A binder for this site has to cover aromatic and other nonpolar side chains while also accommodating the histidines, glutamate and asparagine among them. Burying nonpolar surface is generally favorable, but polar groups that lose their water need new partners. The target is a Planctomycetota protein containing a calcium/calmodulin-dependent protein kinase II association domain.

Target sequence: MPDSRNHETEIIELTRQLVESIVHSDWETYTQLCSEDLTAYEPEANGHLVKGMAFHKHYFDMQNASPYANATTTLSSPSVRMMGEKAAVIAYVRLTQRVGSDNKSTTSSTQETRVWQQIDDVWKHVHFHRT

The starting design, a 78-residue minibinder: HEQELRDLRRVLRKLRRAKRAAEREAARNGATPAIEREIERLARQVLTAEIFIAMLEDEVPDIDEDFLQGTIADIAAQ

The predicted pose of the binder on its target:
Amino acid sequence: MPDSRNHETEIIELTRQLVESIVHSDWETYTQLCSEDLTAYEPEANGHLVKGMAFHKHYFDMQNASPYANATTTLSSPSVRMMGEKAAVIAYVRLTQRVGSDNKSTTSSTQETRVWQQIDDVWKHVHFHRT
Amino acid sequence: HEQELRDLRRVLRKLRRAKRAAEREAARNGATPAIEREIERLARQVLTAEIFIAMLEDEVPDIDEDFLQGTIADIAAQ
């Protein structure tokens, strides 16, 4: 393998793809990036650890009825920590800008931490915490 | 999970009513930060109840029973 590869840049790009898949309800891309045994903490789970993909699938299905087709997402101040060559954690603030039917824009923010692991030479999203 | 589905549907109706009432208060009296936080809290609980209802209706295997029961209890206590 080439020794000059920048893993931190790769993790940031993968995270952008993942977040874009969430914002646009792209379930196919989301599942390709995620491990089947993904775990998560998020506000909708009310303090419980979410295991597997089923909760997220139904979240995506509910989101698909959303009028937010014009949402724009930004990863603010991403920080990547490599844990050896095959694992990484990334933390950032996700900013989401939406224009509603009244032509007014809103901005929301969430704090997110995501864990990536290389499994069979493929980076997979394995855990996240969103507040 | 017939009982859990009935419980979730009951609390979802209550949550939707509470959310509409908070929205009407905001429209009538102005959207303060406190009212906006309450509307957001209720919206999250509505979404969570809807997700569990869908999962139970789809008969998703391996539903975490502690997660399901804890969710019902927490929302019902509201």

All structures and binding effects described here come from computation, with none measured in the laboratory. In the starting model, the binder's second helix lies along target P43, E44, A54, F55, H58, Y59 and M62, while its third helix reaches the region around target N46 and H48. Each variant is made from, and compared with, the parent sequence, meaning the best design up to that point.

## Variant 1: F67->L

Binder F67, on the third helix, rests against target A45, H48, V50 and F55. Replacing it with leucine has a negative predicted effect. L67 keeps only H48, and although binder R44 gains contact with target E44 and binder V60 with target A54, the smaller side chain probably cannot span the patch that the ring covers.

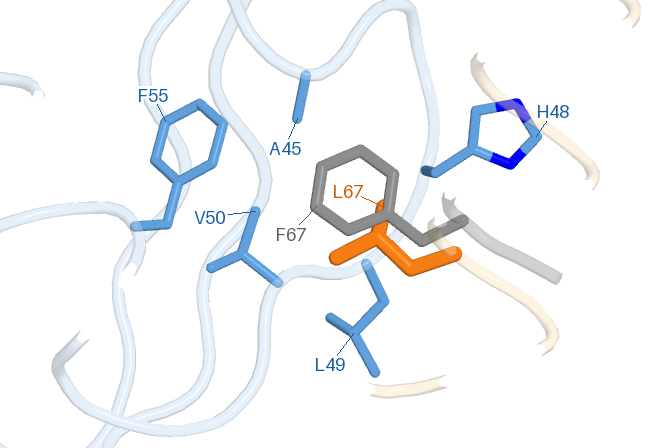
F67->L, with the old side chain in gray, the new one in orange, and target A45, H48, L49, V50 and F55 in blue. Only one of the repeated predictions is pictured each time, with dashes for its possible hydrogen bonds; the text goes by what most predictions agree on, which may be fewer bonds.

## Variant 2: F52->Q + F67->L

The same leucine now comes with a glutamine in place of binder F52, which touches target F55. The predicted effect is strongly negative, and no reliable bound arrangement emerges. Comparison with variant 1 suggests that glutamine adds harm, perhaps by putting a polar amide in nonpolar surroundings.

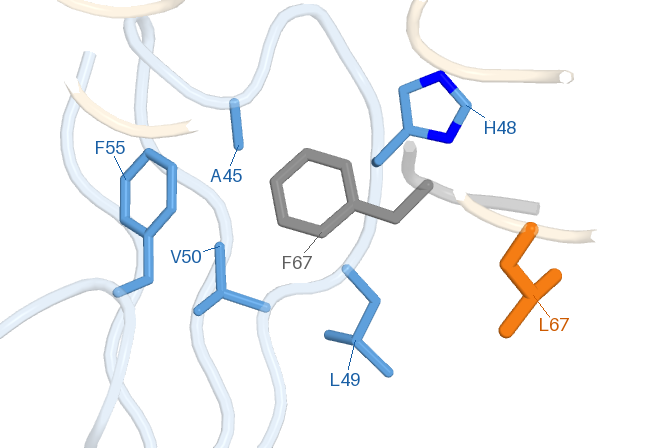
F67->L near target A45, H48, V50 and F55, with the variant superimposed on the parent's pose.

## Variant 3: D74->A

Binder D74 forms a hydrogen bond with target N46, a loop residue. With alanine here, the predicted effect is negative. A74 only grazes N46, and binder M55 loses its contact with target A54. A methyl group cannot accept a hydrogen bond, which is the likely cost.

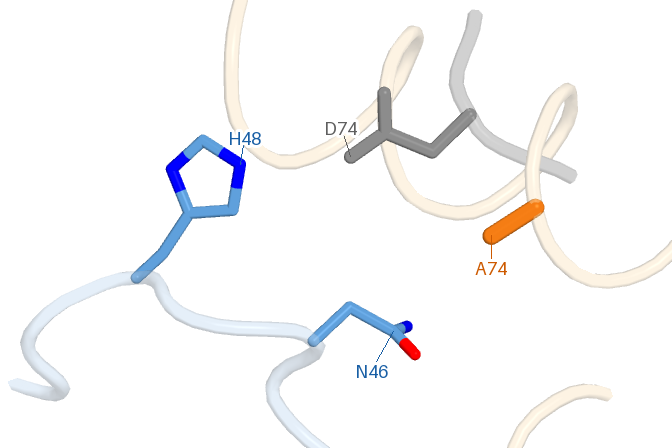
D74->A beside target N46 and H48.

## Variant 4: L47->I + T48->R

Binder L47 lies against target E44, Y59 and M62, while binder T48 touches E44 and hydrogen-bonds to its backbone. Together the replacements have a strongly negative predicted effect, leaving the binder's placement uncertain. Isoleucine branches closer to the backbone than leucine, and arginine is long and lacks threonine's hydroxyl, so either could spoil the fit.

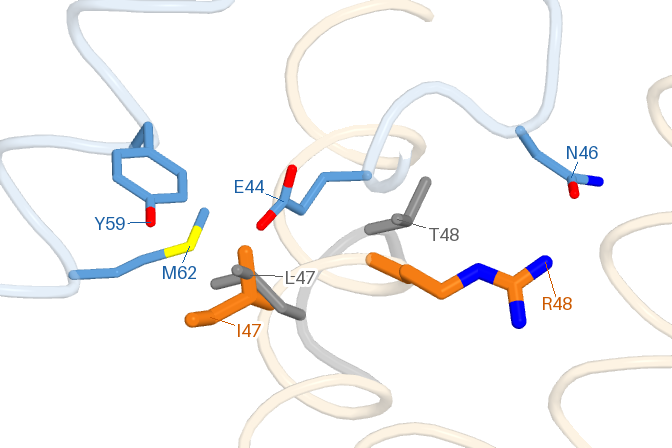
L47->I + T48->R with target E44, N46, Y59 and M62.

## Variant 5: L47->H

Here binder L47 changes alone, offering histidine to target E44, Y59 and M62. The predicted effect is negative by a wide margin, and the complex cannot be modelled with confidence. A flat, polar ring is probably a poor substitute for leucine against tyrosine and methionine.

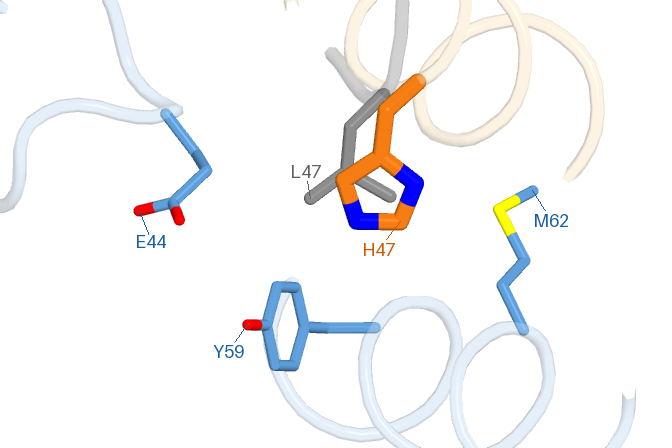
L47->H facing target E44, Y59 and M62.

## Variant 6: L47->A + F67->Y

This variant shortens binder L47, the partner of target E44, Y59 and M62, and adds a hydroxyl to binder F67, beside target A45, H48, V50 and F55. The pair's predicted effect is negative, with no dependable pose. Alanine may leave a gap, or the hydroxyl may be awkward to bury, but their contributions cannot be separated.

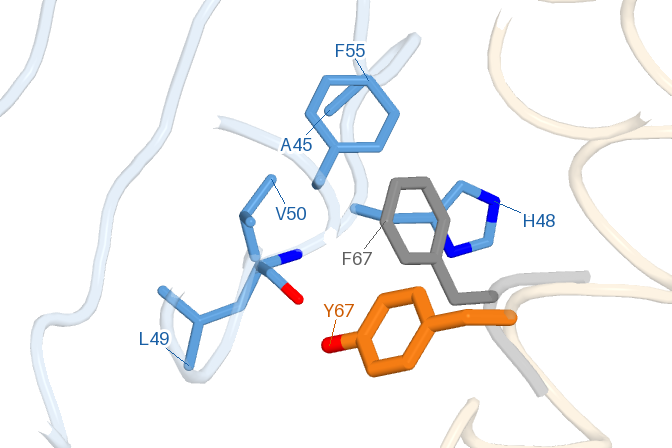
F67->Y near target A45, H48, V50 and F55, with the variant overlaid on the parent's pose.

## Variant 7: A54->N + G70->Q

Binder A54 sits against target H58, and binder G70 just brushes target H48. Enlarging both gives a negative predicted effect. Yet N54 reaches target M62 as well as H58, and Q70 settles against H48, so the contacts do not explain the result. Possible costs include stripping water from the amides and asparagine's weak preference for helices.

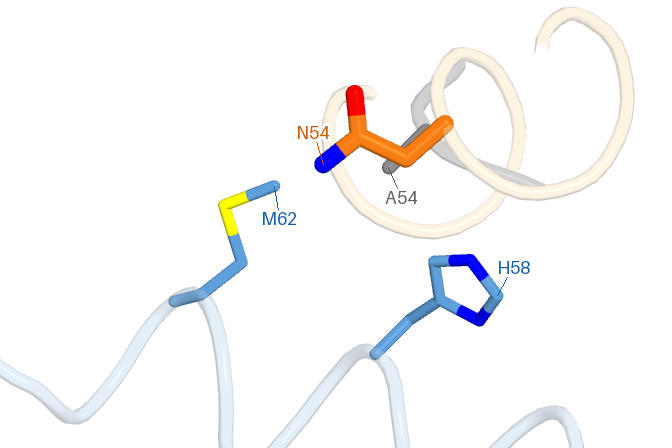
A54->N next to target H58 and M62.

## Variant 8: F52->L

Binder F52, whose ring meets target F55, becomes a smaller residue that is still nonpolar. The predicted effect is positive, and L52 enters the parent sequence.

The leucine has no lasting target contact, while binder R44 gains target E44 and binder V60 gains target A54. Removing the ring may let the binder settle better without the polarity that glutamine brings. The same gains appear in variant 1, however, so they do not guarantee an improvement.

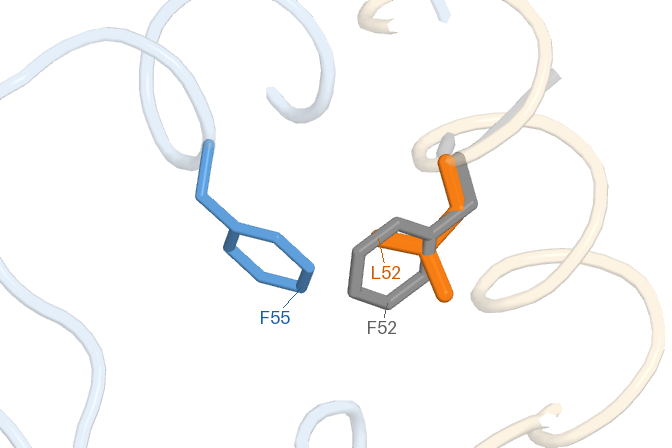
F52->L beside target F55.

## Variant 9: D58->K

Binder D58 hydrogen-bonds to target H58, and lysine reverses its charge. A large negative effect is predicted, and the binder finds no well-defined position. The likely reason is that aspartate can accept a hydrogen bond from histidine, whereas a charged lysine can only donate.

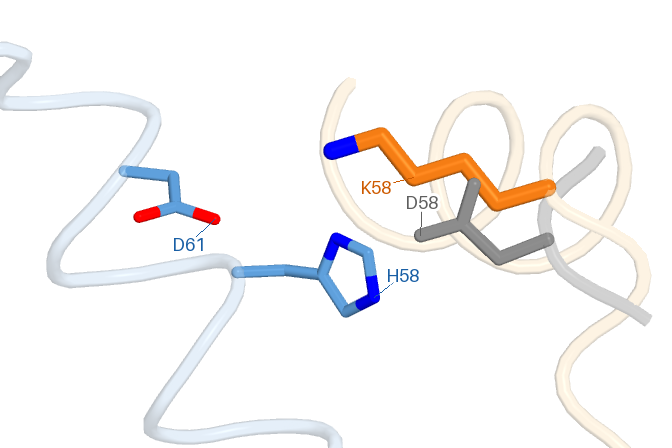
D58->K with target H58 and D61.

## Variant 10: I51->Y

Binder I51 nestles among the rings of target F55, H58 and Y59. For tyrosine, the predicted effect is strongly negative, with no trustworthy model of the complex. Aromatic surroundings do not necessarily have room for another ring, and this space seems shaped for a compact aliphatic side chain.

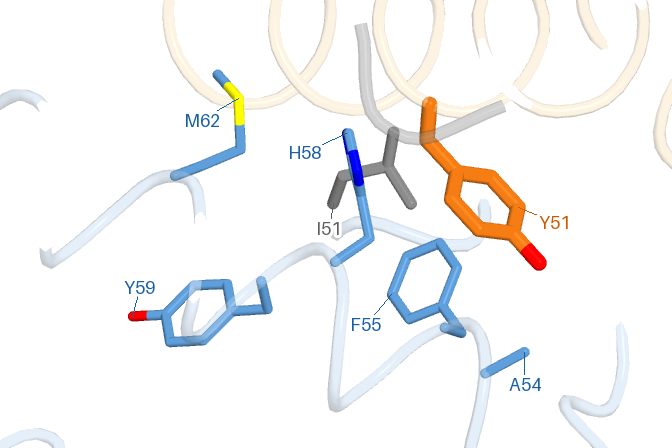
I51->Y among target A54, F55, H58, Y59 and M62.

## Variant 11: I51->V + A54->I

Binder I51 loses a carbon beside target F55, H58 and Y59, while binder A54, a helical turn away and also against H58, grows. The predicted effect is again strongly negative, and the binding geometry is unresolved. Valine may underfill its space or isoleucine may crowd the histidine; neither replacement is tested alone.

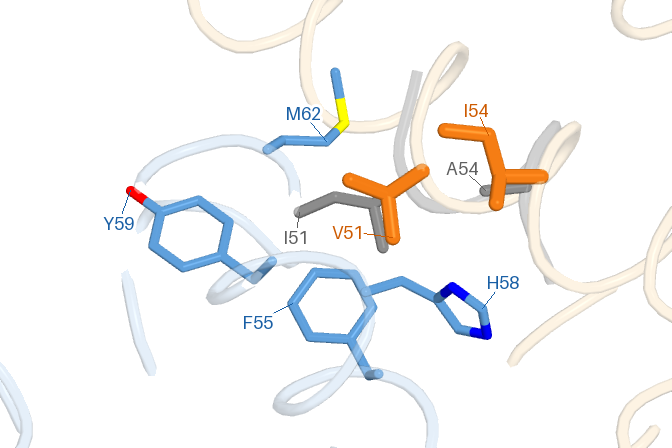
I51->V + A54->I against target F55, H58, Y59 and M62.

## Variant 12: M55->N

Binder M55 stretches across target A54, F55 and H58. Asparagine brings a large negative predicted effect and no convincing pose. Being shorter and more polar, it presumably cannot cover this surface as the flexible methionine does.

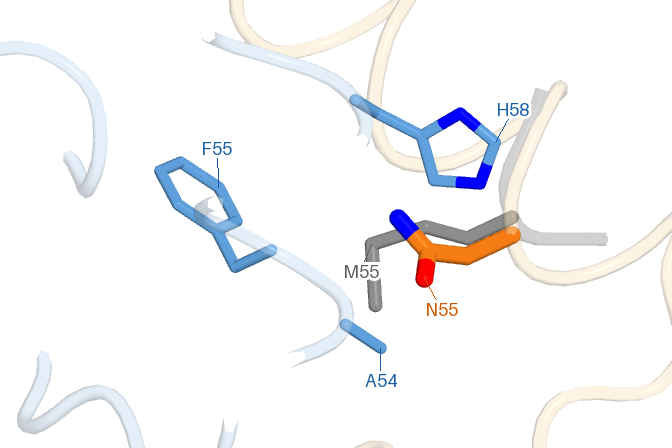
M55->N near target A54, F55 and H58.

## Variant 13: R37->A + A49->T

Binder R37 and A49 both belong to the second helix, and neither keeps a consistent contact with the target. The predicted effect is positive, so both replacements join L52 in the parent sequence. The new residues also stay clear of the target, leaving the gain unexplained by contacts. An influence on the binder's own fold is possible, but neither replacement can be credited individually.

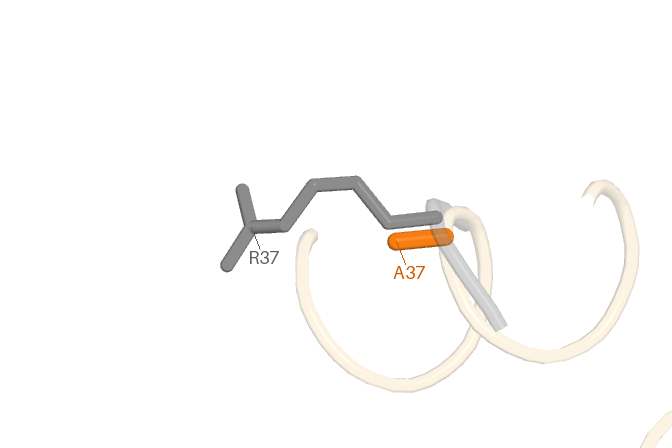
R37->A, with no target residue near enough to be drawn.

## Variant 14: D58->M

Methionine takes the place of binder D58, the hydrogen-bond partner of target H58. Its predicted effect is strongly negative, with the binder's position in doubt. Since a neutral side chain fares badly too, lysine's result probably reflects loss of the carboxylate and not just an added positive charge.

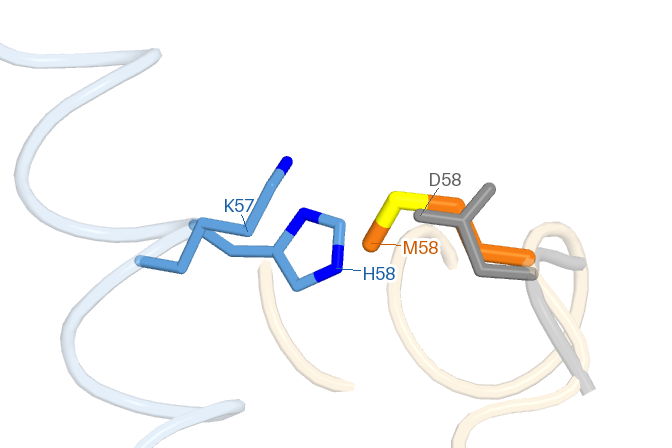
D58->M near target K57 and H58, with the variant placed on the parent's pose.

## Variant 15: A54->S + D58->S

Serine replaces both binder A54, which leans on target H58, and binder D58, which hydrogen-bonds to it. The result is a strongly negative predicted effect. S54 keeps the contact and forms its own hydrogen bond to H58, while S58 hardly reaches the ring. A neutral hydroxyl at another position apparently cannot stand in for aspartate, though S54 may carry a cost of its own.

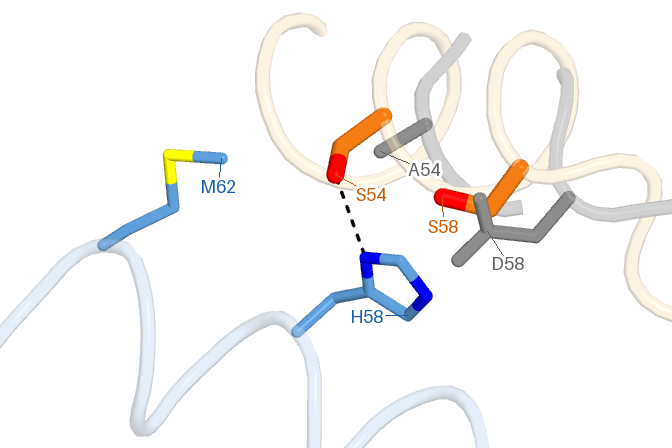
A54->S + D58->S beside target H58 and M62.

## Variant 16: D64->V

Binder D64 sits in a loop and makes only glancing contact with target L49. The predicted effect of valine is strongly negative, and no clear pose is found. So faint a contact does not account for this. Aspartate often stabilizes turns and helix starts, so it may help position the binder's third helix.

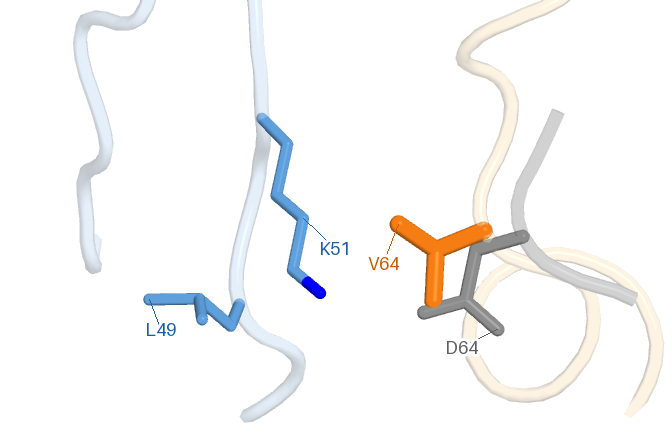
D64->V with target L49 and K51.

## Variant 17: R44->K + D74->T

In the parent sequence, binder R44 lies along target P43 and E44, and binder D74 hydrogen-bonds to target N46. Changing both has a large negative predicted effect. K44 merely skims E44, and T74 has no persistent target contact. Either loss could matter, and lysine shows that keeping a charge need not preserve packing.

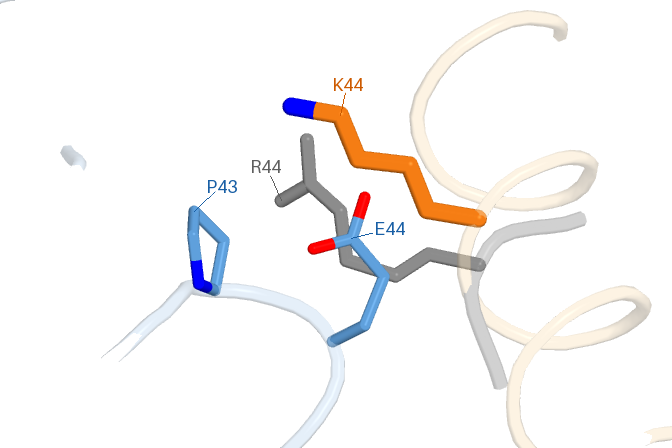
R44->K beside target P43 and E44.

## Variant 18: F67->Q

Binder F67 now contacts target A45, H48 and F55. With glutamine, the predicted effect is strongly negative and the bound arrangement is uncertain. Taken with the leucine variant, this suggests that the patch favors both the breadth and the nonpolar character of phenylalanine.

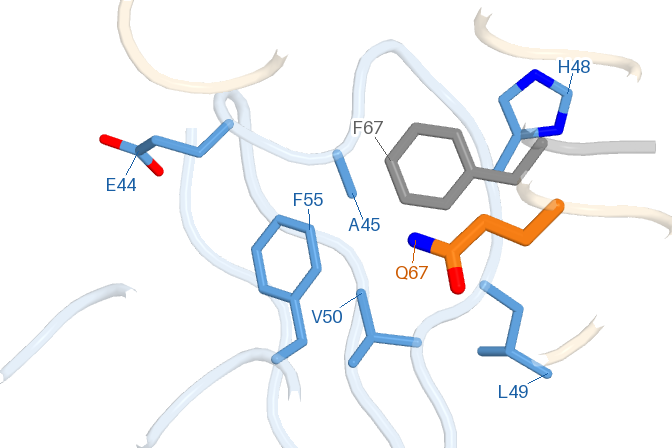
F67->Q among target A45, H48, V50 and F55.

## Variant 19: E50->R

Binder E50 rests against target M62, and arginine reverses its charge. The predicted effect is positive, and the replacement is kept. R50 touches the same methionine, so its contacts offer no clear explanation. Its longer side chain may cover M62 better, or its charge may suit a target with acidic residues such as E44 and D61.

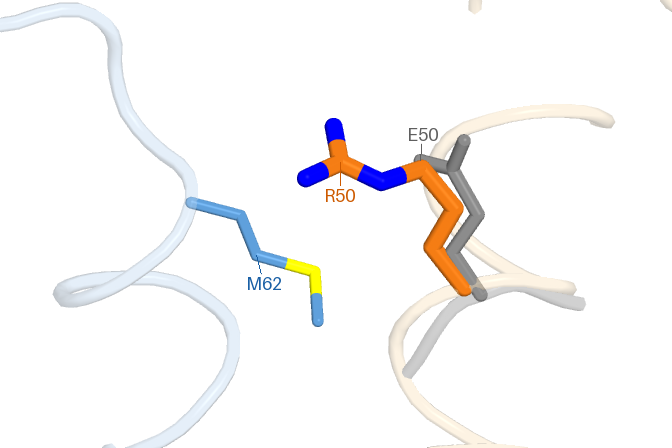
E50->R next to target M62.

## The resulting design

Variant 19 is the best design overall. It carries R37->A + A49->T + E50->R + F52->L, whose combined predicted effect relative to the start is strongly positive, and its interface is modelled with confidence.

Final sequence: HEQELRDLRRVLRKLRRAKRAAEREAARNGATPAIEAEIERLARQVLTTRILIAMLEDEVPDIDEDFLQGTIADIAAQ

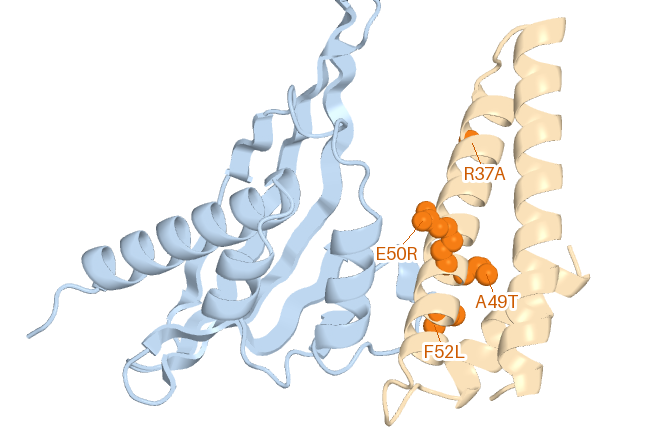
The whole final complex, with the target in pale blue, the binder in pale orange and the side chains that differ from the start as orange spheres.

## What this target wants from a binder

The predictions favor a closely fitted nonpolar stripe on the binder's second helix. Binder L47 meets target Y59 and M62, binder I51 sits among target F55, H58, Y59 and M62, and binder M55 covers target A54, F55 and H58. From the third helix, binder F67 spreads a nonpolar ring over target A45, H48 and F55. A small alanine appears to suit binder position 54, although that evidence comes only from paired replacements.

Around this core, the predictions favor aspartates that hydrogen-bond to the target: binder D58 to target H58 above all, and binder D74 to target N46. Binder T48, bonded to the backbone of target E44, and binder R44, against target P43 and E44, also look worth keeping, though neither is changed alone. Binder D64 is preferred to valine in its loop despite making little contact.

The changes to avoid, by these predictions, are polar residues in the nonpolar core, a bulky ring at binder position 51, a smaller side chain at 67 and loss of those aspartates. The predicted gains come from the margins of the binder's interface and beyond: leucine at 52, arginine at 50, and alanine at 37 together with threonine at 49.